# Nanobody mutations at the interface with SdhE

The target is the FAD assembly factor SdhE from Rhodobacterales.

Target sequence: MSEPLDVMRKRLHMRSIRRGIKEMDLILMGFSKAHLAGLDATQLAVYDRLLNENDHDLYQWVSGQSDGPTEYDTLMAIIREGAVGVTRPTA

Starting nanobody, numbered sequentially along the chain: EVQLVESGGGLVQPGGSLTLSCAASGFTLSTYSMAWYRQAPGKKRELVAGINTNGMALYMDSVKGRFTISRDNAKNSVYLQMNSLRAEDTAVYYCATLRFRGGGGGGSRSTLWGQGTLVTVSS

The two are predicted to dock like this:
């Protein structure tokens, strides 16, 4: 009944790069290229839920302006590493 | 008083294994997402792995497949199992909370750190 993982990864990659906010497109494209292949089904499901969140909220979480829901903490820690120099200062 | 205490570091040969432990006191670990960071000499502190409150873990590419983060809420502890160690893994390893409110302003990342435990990978 579940979507094949390779199909899910392709779908999530496309959703990552088409957010409509340039900084978010760059950050999520970087995350998806580096990490989606290594996520298991449970982690992909959490990322799927994250991509369904409001884009302005997601931007605030990624830039460090607010914390967001705790279920995303580990994904956000990795995504935020890629936000340095885009939405967050390098130092 | 609130603290994180790391243990389990040491000297190990390349290809070897170590298990790091992080015990929390003064607060309940189960309500916090936790992470391991490391800092090698002359480099900035970097994220290694994180684990959220429901046990989902994520890893930086440099350690995927070799390291496993886990938590035991009954023991108020977080662990890092390190296998297939390499010289580049040599660093002081720190346990940290990802969103400890007592350490900062709104939107703060983790500010509660342990003292660190040294891992040296050398022949």
């Amino acid at each position: 009944m579940s979507e094949p993982l390779d199909v899910m990864r392709k779908r999530l990659h496309m959703r990552s790069i088409r957010r409509g906010i340039k900084e978010m497109d760059l950050i999520l494209m970087g995350f998806s290229k580096a990490h989606l292949a290594g996520l298991d089904a449970t982690q992909l499901a959490v990322y799927d839920r994250l991509l369904n969140e409001n884009d302005h909220d997601l931007y605030q979480w990624v830039s460090g302006q607010s914390d967001g829901p705790t279920e995303y903490d580990t994904l956000m820690a990795i995504i935020r590493e890629g936000a340095v120099g885009v939405t967050r200062p390098t130092a | 008083e609130v603290q994180l205490v790391e243990s389990g570091g040491g000297l190990v040969q390349p290809g070897g294994s170590l298990t790091l432990s992080c015990a929390a006191s003064g607060f309940t670990l189960s309500t916090y997402s936790m992470a391991w960071y490391r800092q090698a000499p002359g480099k900035k502190r970097e994220l290694v792995a994180g684990i959220n409150t429901n046990g989902m873990a994520l890893y930086m590419d440099s350690v995927k497949g070799r390291f496993t983060i886990s938590r035991d809420n009954a023991k108020n502890s977080v662990y890092l199992q390190m296998n297939s160690l390499r010289a580049e893994d040599t660093a002081v390893y720190y346990c940290a909370t990802l969103r400890f409110r007592g350490g900062g302003g709104g939107g703060s990342r983790s500010t509660l750190w342990g003292q660190g435990t040294l891992v040296t990978v050398s022949s």

Every structure, gain, loss and neutral effect described here is a computational estimate, not a measurement.

## CDR2 and its neighbouring loops

The first mutant changes methionine 56 to glutamate in CDR2 and glycine 107 to alanine in CDR3. Predicted affinity is about the same, so the starting design remains the incumbent, the best so far and the parent of the next mutant. Met56 rests against target Gln43 and Val46, whereas Glu56 touches Thr42 and Val46 and forms a salt bridge with target Arg49. The cost of desolvating these charges may cancel their attraction. Position 107 makes no lasting contact.

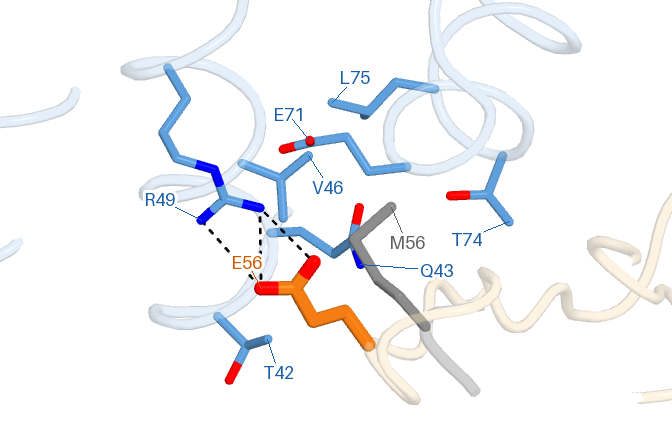
Methionine 56 to glutamate near target Thr42, Gln43, Val46 and Arg49, with the old side chain gray, the new one orange and target residues blue. Throughout, dashed lines are the polar contacts of just the one model drawn; the description keeps to bonds found in a majority of the models.

Changing serine 33 to methionine in CDR1 and asparagine 52 to histidine in CDR2 is predicted to diminish binding. In the incumbent, Ser33 hydrogen-bonds to target Asp73, and Asn52 to the backbone of target Glu71. The mutant cannot be placed reliably, perhaps because larger side chains crowd these short polar contacts.

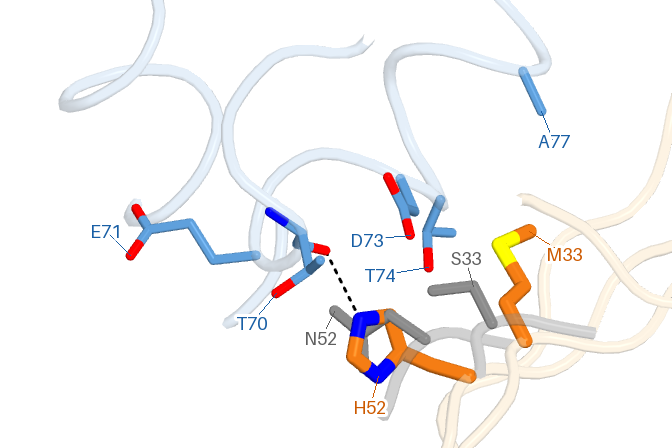
Serine 33 to methionine and asparagine 52 to histidine, with target Glu71, Asp73 and Thr74.

With leucine 58 to arginine in CDR2 and serine 108 to threonine in CDR3, predicted affinity is lower. Binder Leu58 lies against target Thr74, Leu75 and Ile78, while Ser108 has no stable partner. The mutant's binding mode is uncertain, but a charge on this largely nonpolar helical surface is the likelier cause.

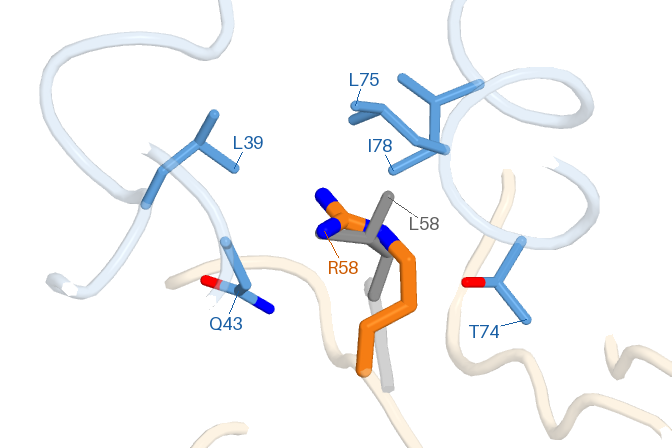
Leucine 58 to arginine, with target Thr74, Leu75 and Ile78.

## The periphery of CDR1 and CDR3

Threonine 31 to serine in CDR1, paired with glycine 105 to serine in CDR3, comes out level in the prediction and is not kept. Neither position engages the target consistently, before or after.

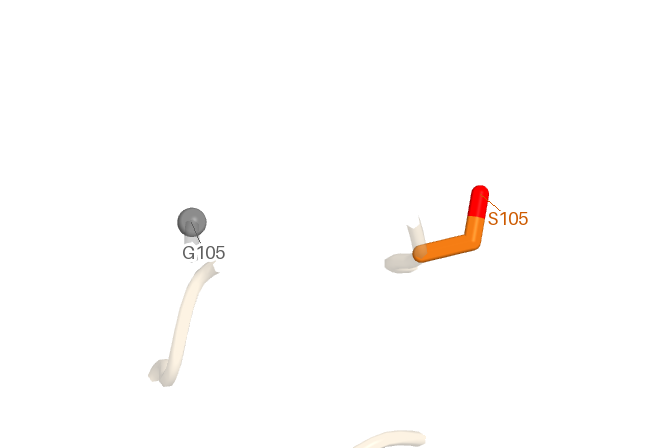
Glycine 105 to serine, with the old binder overlaid on the new pose and no target residue close enough to draw.

Phenylalanine 100 to tyrosine and serine 110 to tyrosine, both in CDR3, leave predicted affinity essentially unchanged. Neither site holds a target contact in either form. Elsewhere, binder Met60 and Arg109 reach target His35 and Asp67, respectively, and binder Leu98 leaves target Asp73. The incumbent stands.

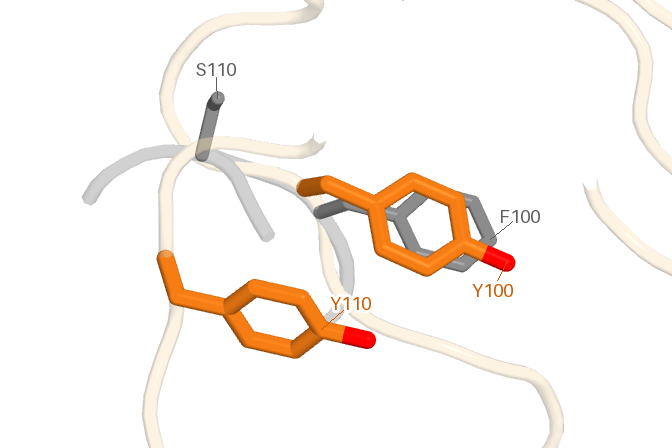
Phenylalanine 100 to tyrosine and serine 110 to tyrosine, with no target residue close enough to draw.

## Around target Asp73 and Thr74

A mutant combining glycine 50 to tyrosine and methionine 56 to leucine, both in CDR2, comes out behind in the prediction. Binder Gly50 only grazes target Thr74, and there may be no room for a ring there. Leucine might also fit target Gln43 and Val46 less well than flexible methionine, but no dependable structure settles the matter.

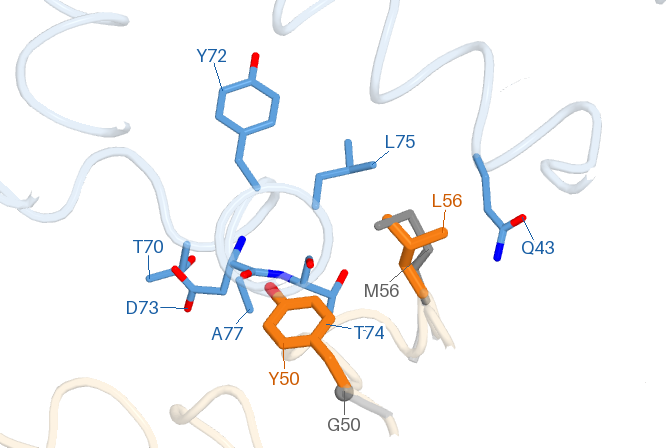
Glycine 50 to tyrosine and methionine 56 to leucine, overlaid on the incumbent's pose, with target Gln43, Asp73 and Thr74.

Serine 33 to asparagine, together with arginine 99 to serine in CDR3, is neutral in the prediction and is not retained. Asn33 keeps the hydrogen bond to target Asp73 and adds one to the Thr70 backbone. Binder Arg99 touches target Asp67 and Thr70, bonds to the Gly68 backbone and forms a salt bridge with Asp73, whereas Ser99 only hydrogen-bonds to Asp73. The nanobody shifts, and a gain at 33 may offset a loss at 99.

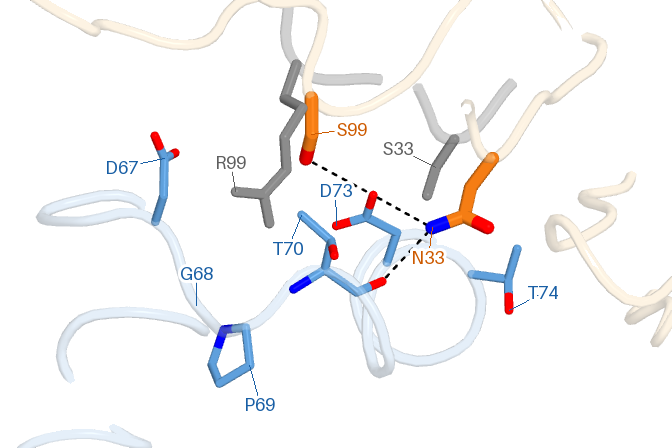
Serine 33 to asparagine and arginine 99 to serine, with target Asp67, Gly68, Thr70 and Asp73.

For asparagine 52 to tyrosine with arginine 99 to threonine, predicted affinity is lower. No trustworthy complex emerges. Threonine cannot reproduce the salt bridge to target Asp73, and tyrosine may be too large where asparagine meets the target's Glu71 backbone.

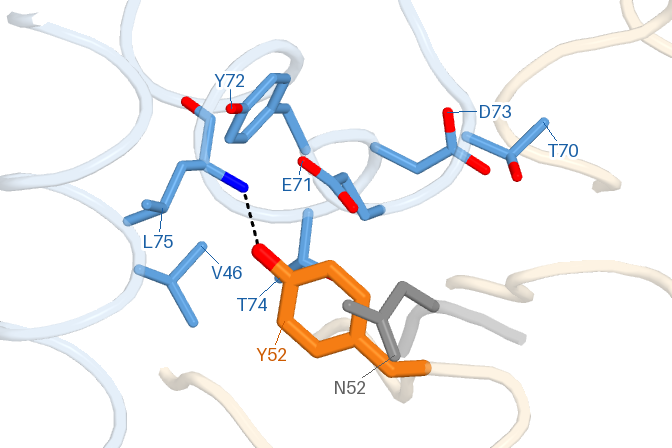
Asparagine 52 to tyrosine, with target Glu71, Asp73 and Thr74.

Leucine 58 to isoleucine with arginine 99 to histidine roughly ties in the prediction, leaving the incumbent in place. Ile58 still covers target Thr74, Leu75 and Ile78 and also reaches Leu39. His99 stays against target Asp67 and Thr70, with a hydrogen bond to Asp73 replacing the salt bridge. Both appear to preserve enough of the original chemistry.

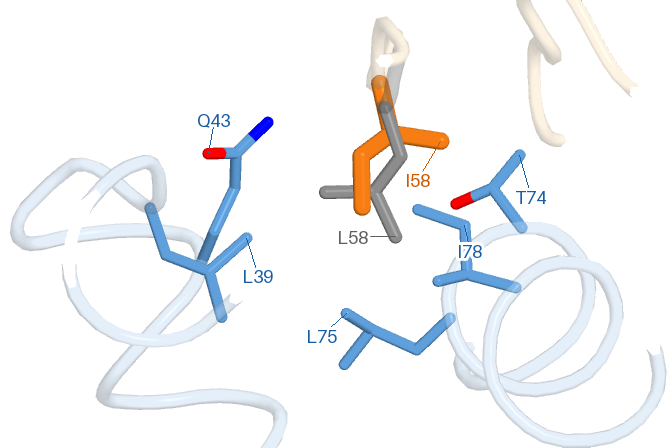
Leucine 58 to isoleucine, with target Leu39, Thr74, Leu75 and Ile78.

Serine 33 to tyrosine plus leucine 58 to arginine is predicted to diminish binding sharply. The mutant has no well-defined placement. Plausibly, the ring crowds target Asp73, where serine forms a hydrogen bond, while arginine again brings charge to target Leu75 and Ile78.

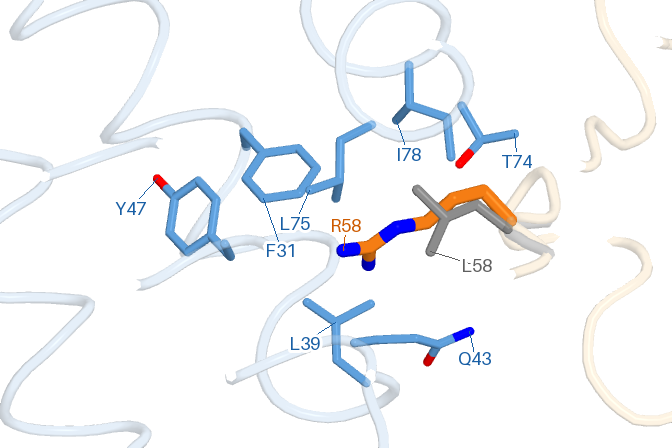
Leucine 58 to arginine, overlaid on the incumbent's pose, with target Leu39, Leu75 and Ile78.

## The target surface from Asp67 to Thr74

Asparagine 52 to glutamine with serine 108 to proline comes out ahead in the prediction, and both mutations enter the incumbent. Where Asn52 bonds to the backbone of target Glu71, Gln52 bonds to the backbone of Thr70, Glu71, Asp73 and Thr74, and to the Thr74 side chain. An extra methylene seems to bring the amide within reach of the point where the target's loop becomes a helix. The backbone of binder Phe100 also gains a hydrogen bond to target Asp67. Pro108 makes no persistent contact, though it could help by stiffening CDR3.

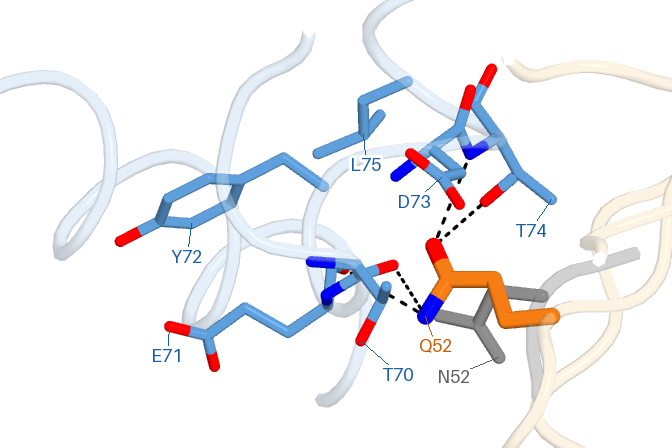
Asparagine 52 to glutamine, with target Thr70, Glu71, Asp73 and Thr74.

On this new incumbent, leucine 58 to isoleucine with arginine 99 to tyrosine gives lower predicted affinity. Ile58 keeps its nonpolar partners but loses target Gln43. Tyr99 lies against target Asp67, Asp73, Met76 and Arg80, giving up arginine's salt bridges to both aspartates. The nanobody moves, binder Gln52 loses target Asp73, and binder Arg109 approaches the like charge of target Arg80. Since Ile58 is tolerated in an earlier mutant, tyrosine is the stronger suspect.

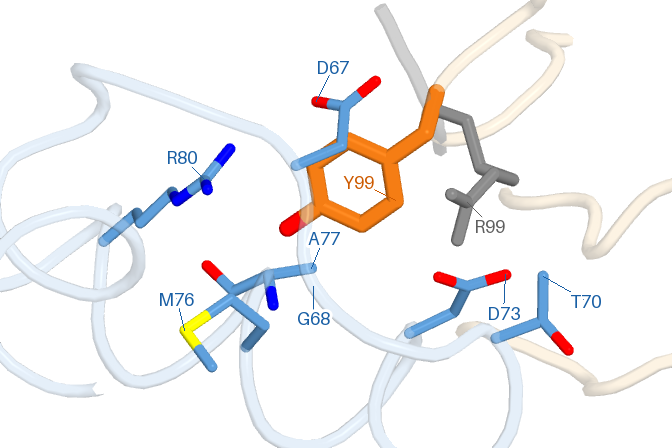
Arginine 99 to tyrosine, with target Asp67, Asp73, Met76 and Arg80.

Glutamine 52 to tyrosine combined with arginine 99 to tyrosine falls far behind in the prediction. Its geometry is unresolved, but it lacks both the amide that bonds to the target backbone and the charge that pairs with target Asp67 and Asp73. That combined loss may explain the size of the drop.

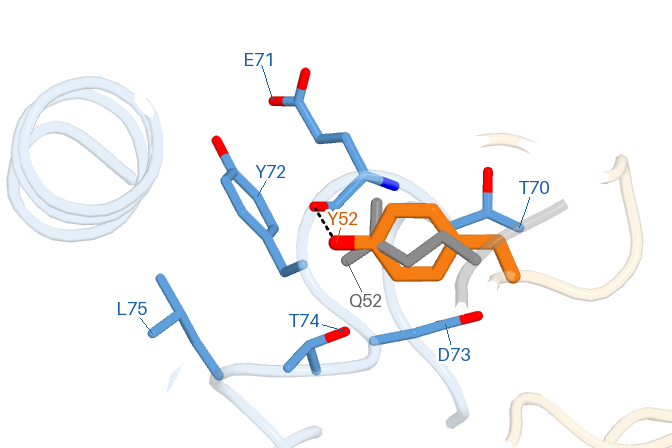
Glutamine 52 to tyrosine, with target Thr70, Glu71, Asp73 and Thr74.

When glycine 50 to tyrosine accompanies glutamine 52 to histidine, predicted affinity is much lower. No convincing arrangement is found. Both positions face target Thr74, so the rings may crowd it, and rigid histidine probably cannot copy glutamine's hydrogen bonds.

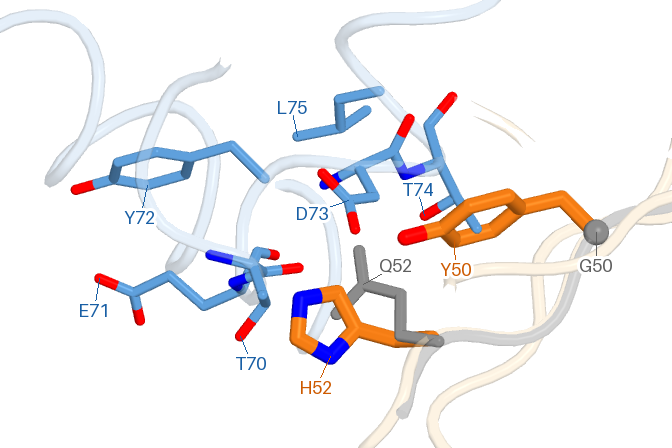
Glycine 50 to tyrosine and glutamine 52 to histidine, overlaid on the incumbent's pose, with target Glu71, Asp73 and Thr74.

Serine 33 to asparagine, with leucine 98 to isoleucine in CDR3, is predicted to boost binding greatly, and both mutations are carried forward. Asn33 again holds target Asp73 while reaching the Thr70 backbone. Leu98 touches target Thr74 and Ala77, whereas Ile98, branched closer to its backbone, sits against Asp73 and Thr74. In the binder's framework, Leu47 gains a backbone hydrogen bond to target Glu81. Some contacts lapse, including the salt bridge from binder Arg99 to target Asp67. A closer fit around Asp73 may explain the gain, but neither mutation can be credited alone.

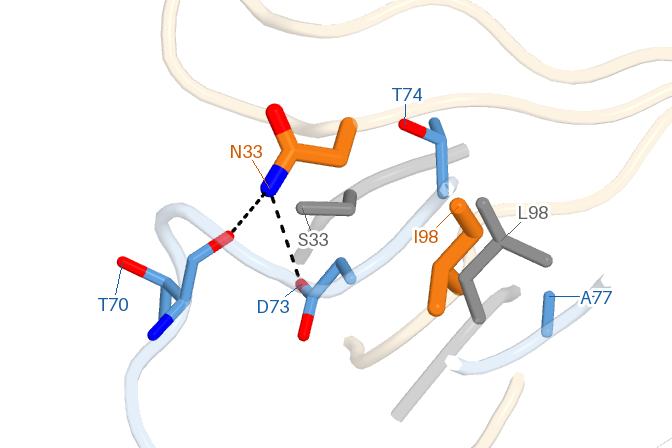
Serine 33 to asparagine and leucine 98 to isoleucine, with target Thr70, Asp73, Thr74 and Ala77.

## The target helices and adjoining loop

Methionine 56 to asparagine with isoleucine 98 to serine leaves predicted affinity far lower than the updated incumbent's. Met56 covers target Gln43 and Val46, and Ile98 covers target Asp73 and Thr74. Shorter polar side chains probably forfeit that packing, although the mutant's structure is too uncertain to confirm it.

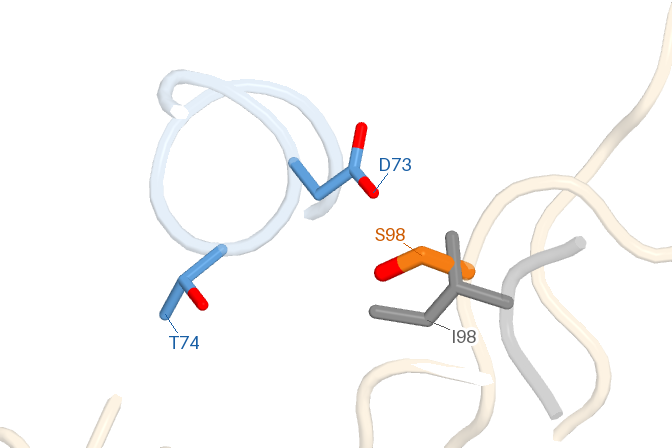
Isoleucine 98 to serine, with target Asp73 and Thr74.

In CDR2, alanine 57 to tyrosine and leucine 58 to serine are predicted to diminish binding substantially. Position 57 keeps its hydrogen bond to target Gln43, which uses the binder's backbone. Ser58 bonds to the backbone of target Thr74 and still touches Thr74 and Ile78, but no longer reaches Gln43 or Leu75. The new bond appears to be poor compensation for the lost nonpolar bulk.

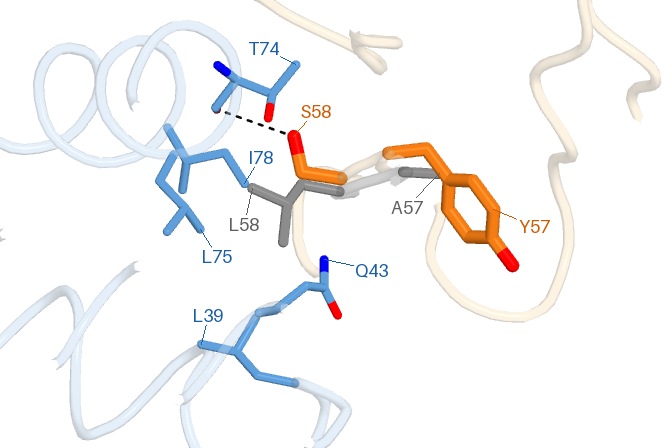
Alanine 57 to tyrosine and leucine 58 to serine, with target Gln43, Thr74, Leu75 and Ile78.

Reverting asparagine 33 to serine and glutamine 52 to asparagine puts the mutant far behind in the prediction. Ser33 still bonds to target Asp73, and Asn52 to target Glu71 and Thr74, but neither reaches the Thr70 backbone. Binder Ile98 and Pro108 thus seem insufficient without the longer polar side chains.

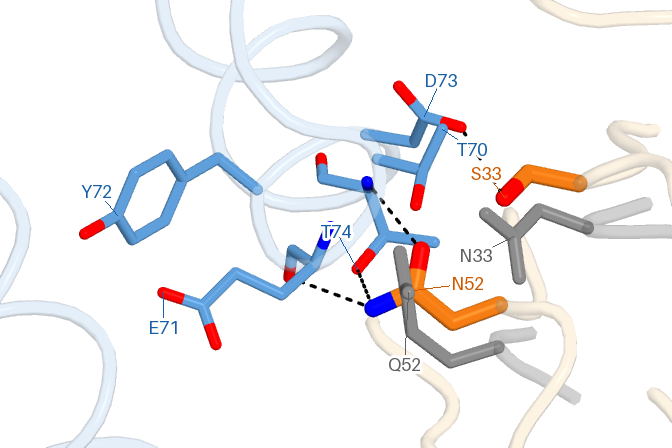
Asparagine 33 to serine and glutamine 52 to asparagine, with target Thr70, Glu71, Asp73 and Thr74.

With glutamine 52 to asparagine and isoleucine 98 to leucine, predicted affinity is again much lower. Asn52 merely touches target Thr74, without glutamine's hydrogen bonds, and binder Leu47 loses its bond to target Glu81. Leu98 has the same partners as Ile98, so the contacts point toward position 52 without isolating it.

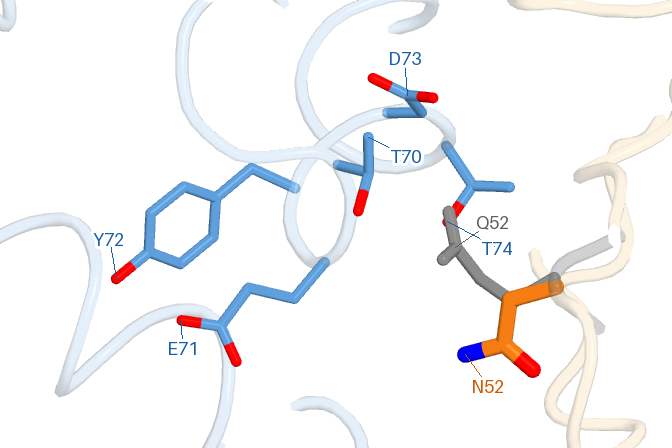
Glutamine 52 to asparagine, with target Thr70, Asp73 and Thr74.

## The final design

The best design carries serine 33 to asparagine, asparagine 52 to glutamine, leucine 98 to isoleucine and serine 108 to proline. Its predicted affinity is far higher than the starting nanobody's, and its interface is modelled with moderate confidence.

Final sequence: EVQLVESGGGLVQPGGSLTLSCAASGFTLSTYNMAWYRQAPGKKRELVAGIQTNGMALYMDSVKGRFTISRDNAKNSVYLQMNSLRAEDTAVYYCATIRFRGGGGGGPRSTLWGQGTLVTVSS

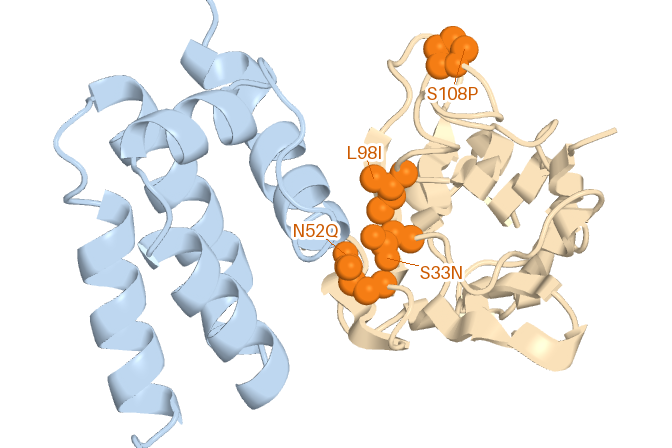
The final complex, with the target pale blue, the binder pale orange and side chains that differ from the start as orange spheres.

## What SdhE wants from a binder

The predictions favor a binder that grips target Thr70, Asp73 and Thr74 with amides of suitable length: asparagine at binder position 33 and glutamine at 52. Isoleucine at 98 packs alongside them, and arginine at 99 pairs with target Asp73, although mutants with histidine or serine there, which still hydrogen-bond to Asp73, hold level with the starting design.

Against the target's helices, the predictions favor leucine or isoleucine at binder position 58, supported by framework Leu47 and Met60 near target Ile78 and Glu81. Position 56 accepts methionine or glutamate, and position 57 contributes through its backbone.

They disfavor rings at binder positions 50 and 52, bulky residues at 33, arginine or serine at 58, tyrosine at 99, and short polar residues at 56 and 98 together. Mutants altered only at noncontacting positions show no predicted gain. Because all mutations come in pairs, each preference for a single position remains an inference.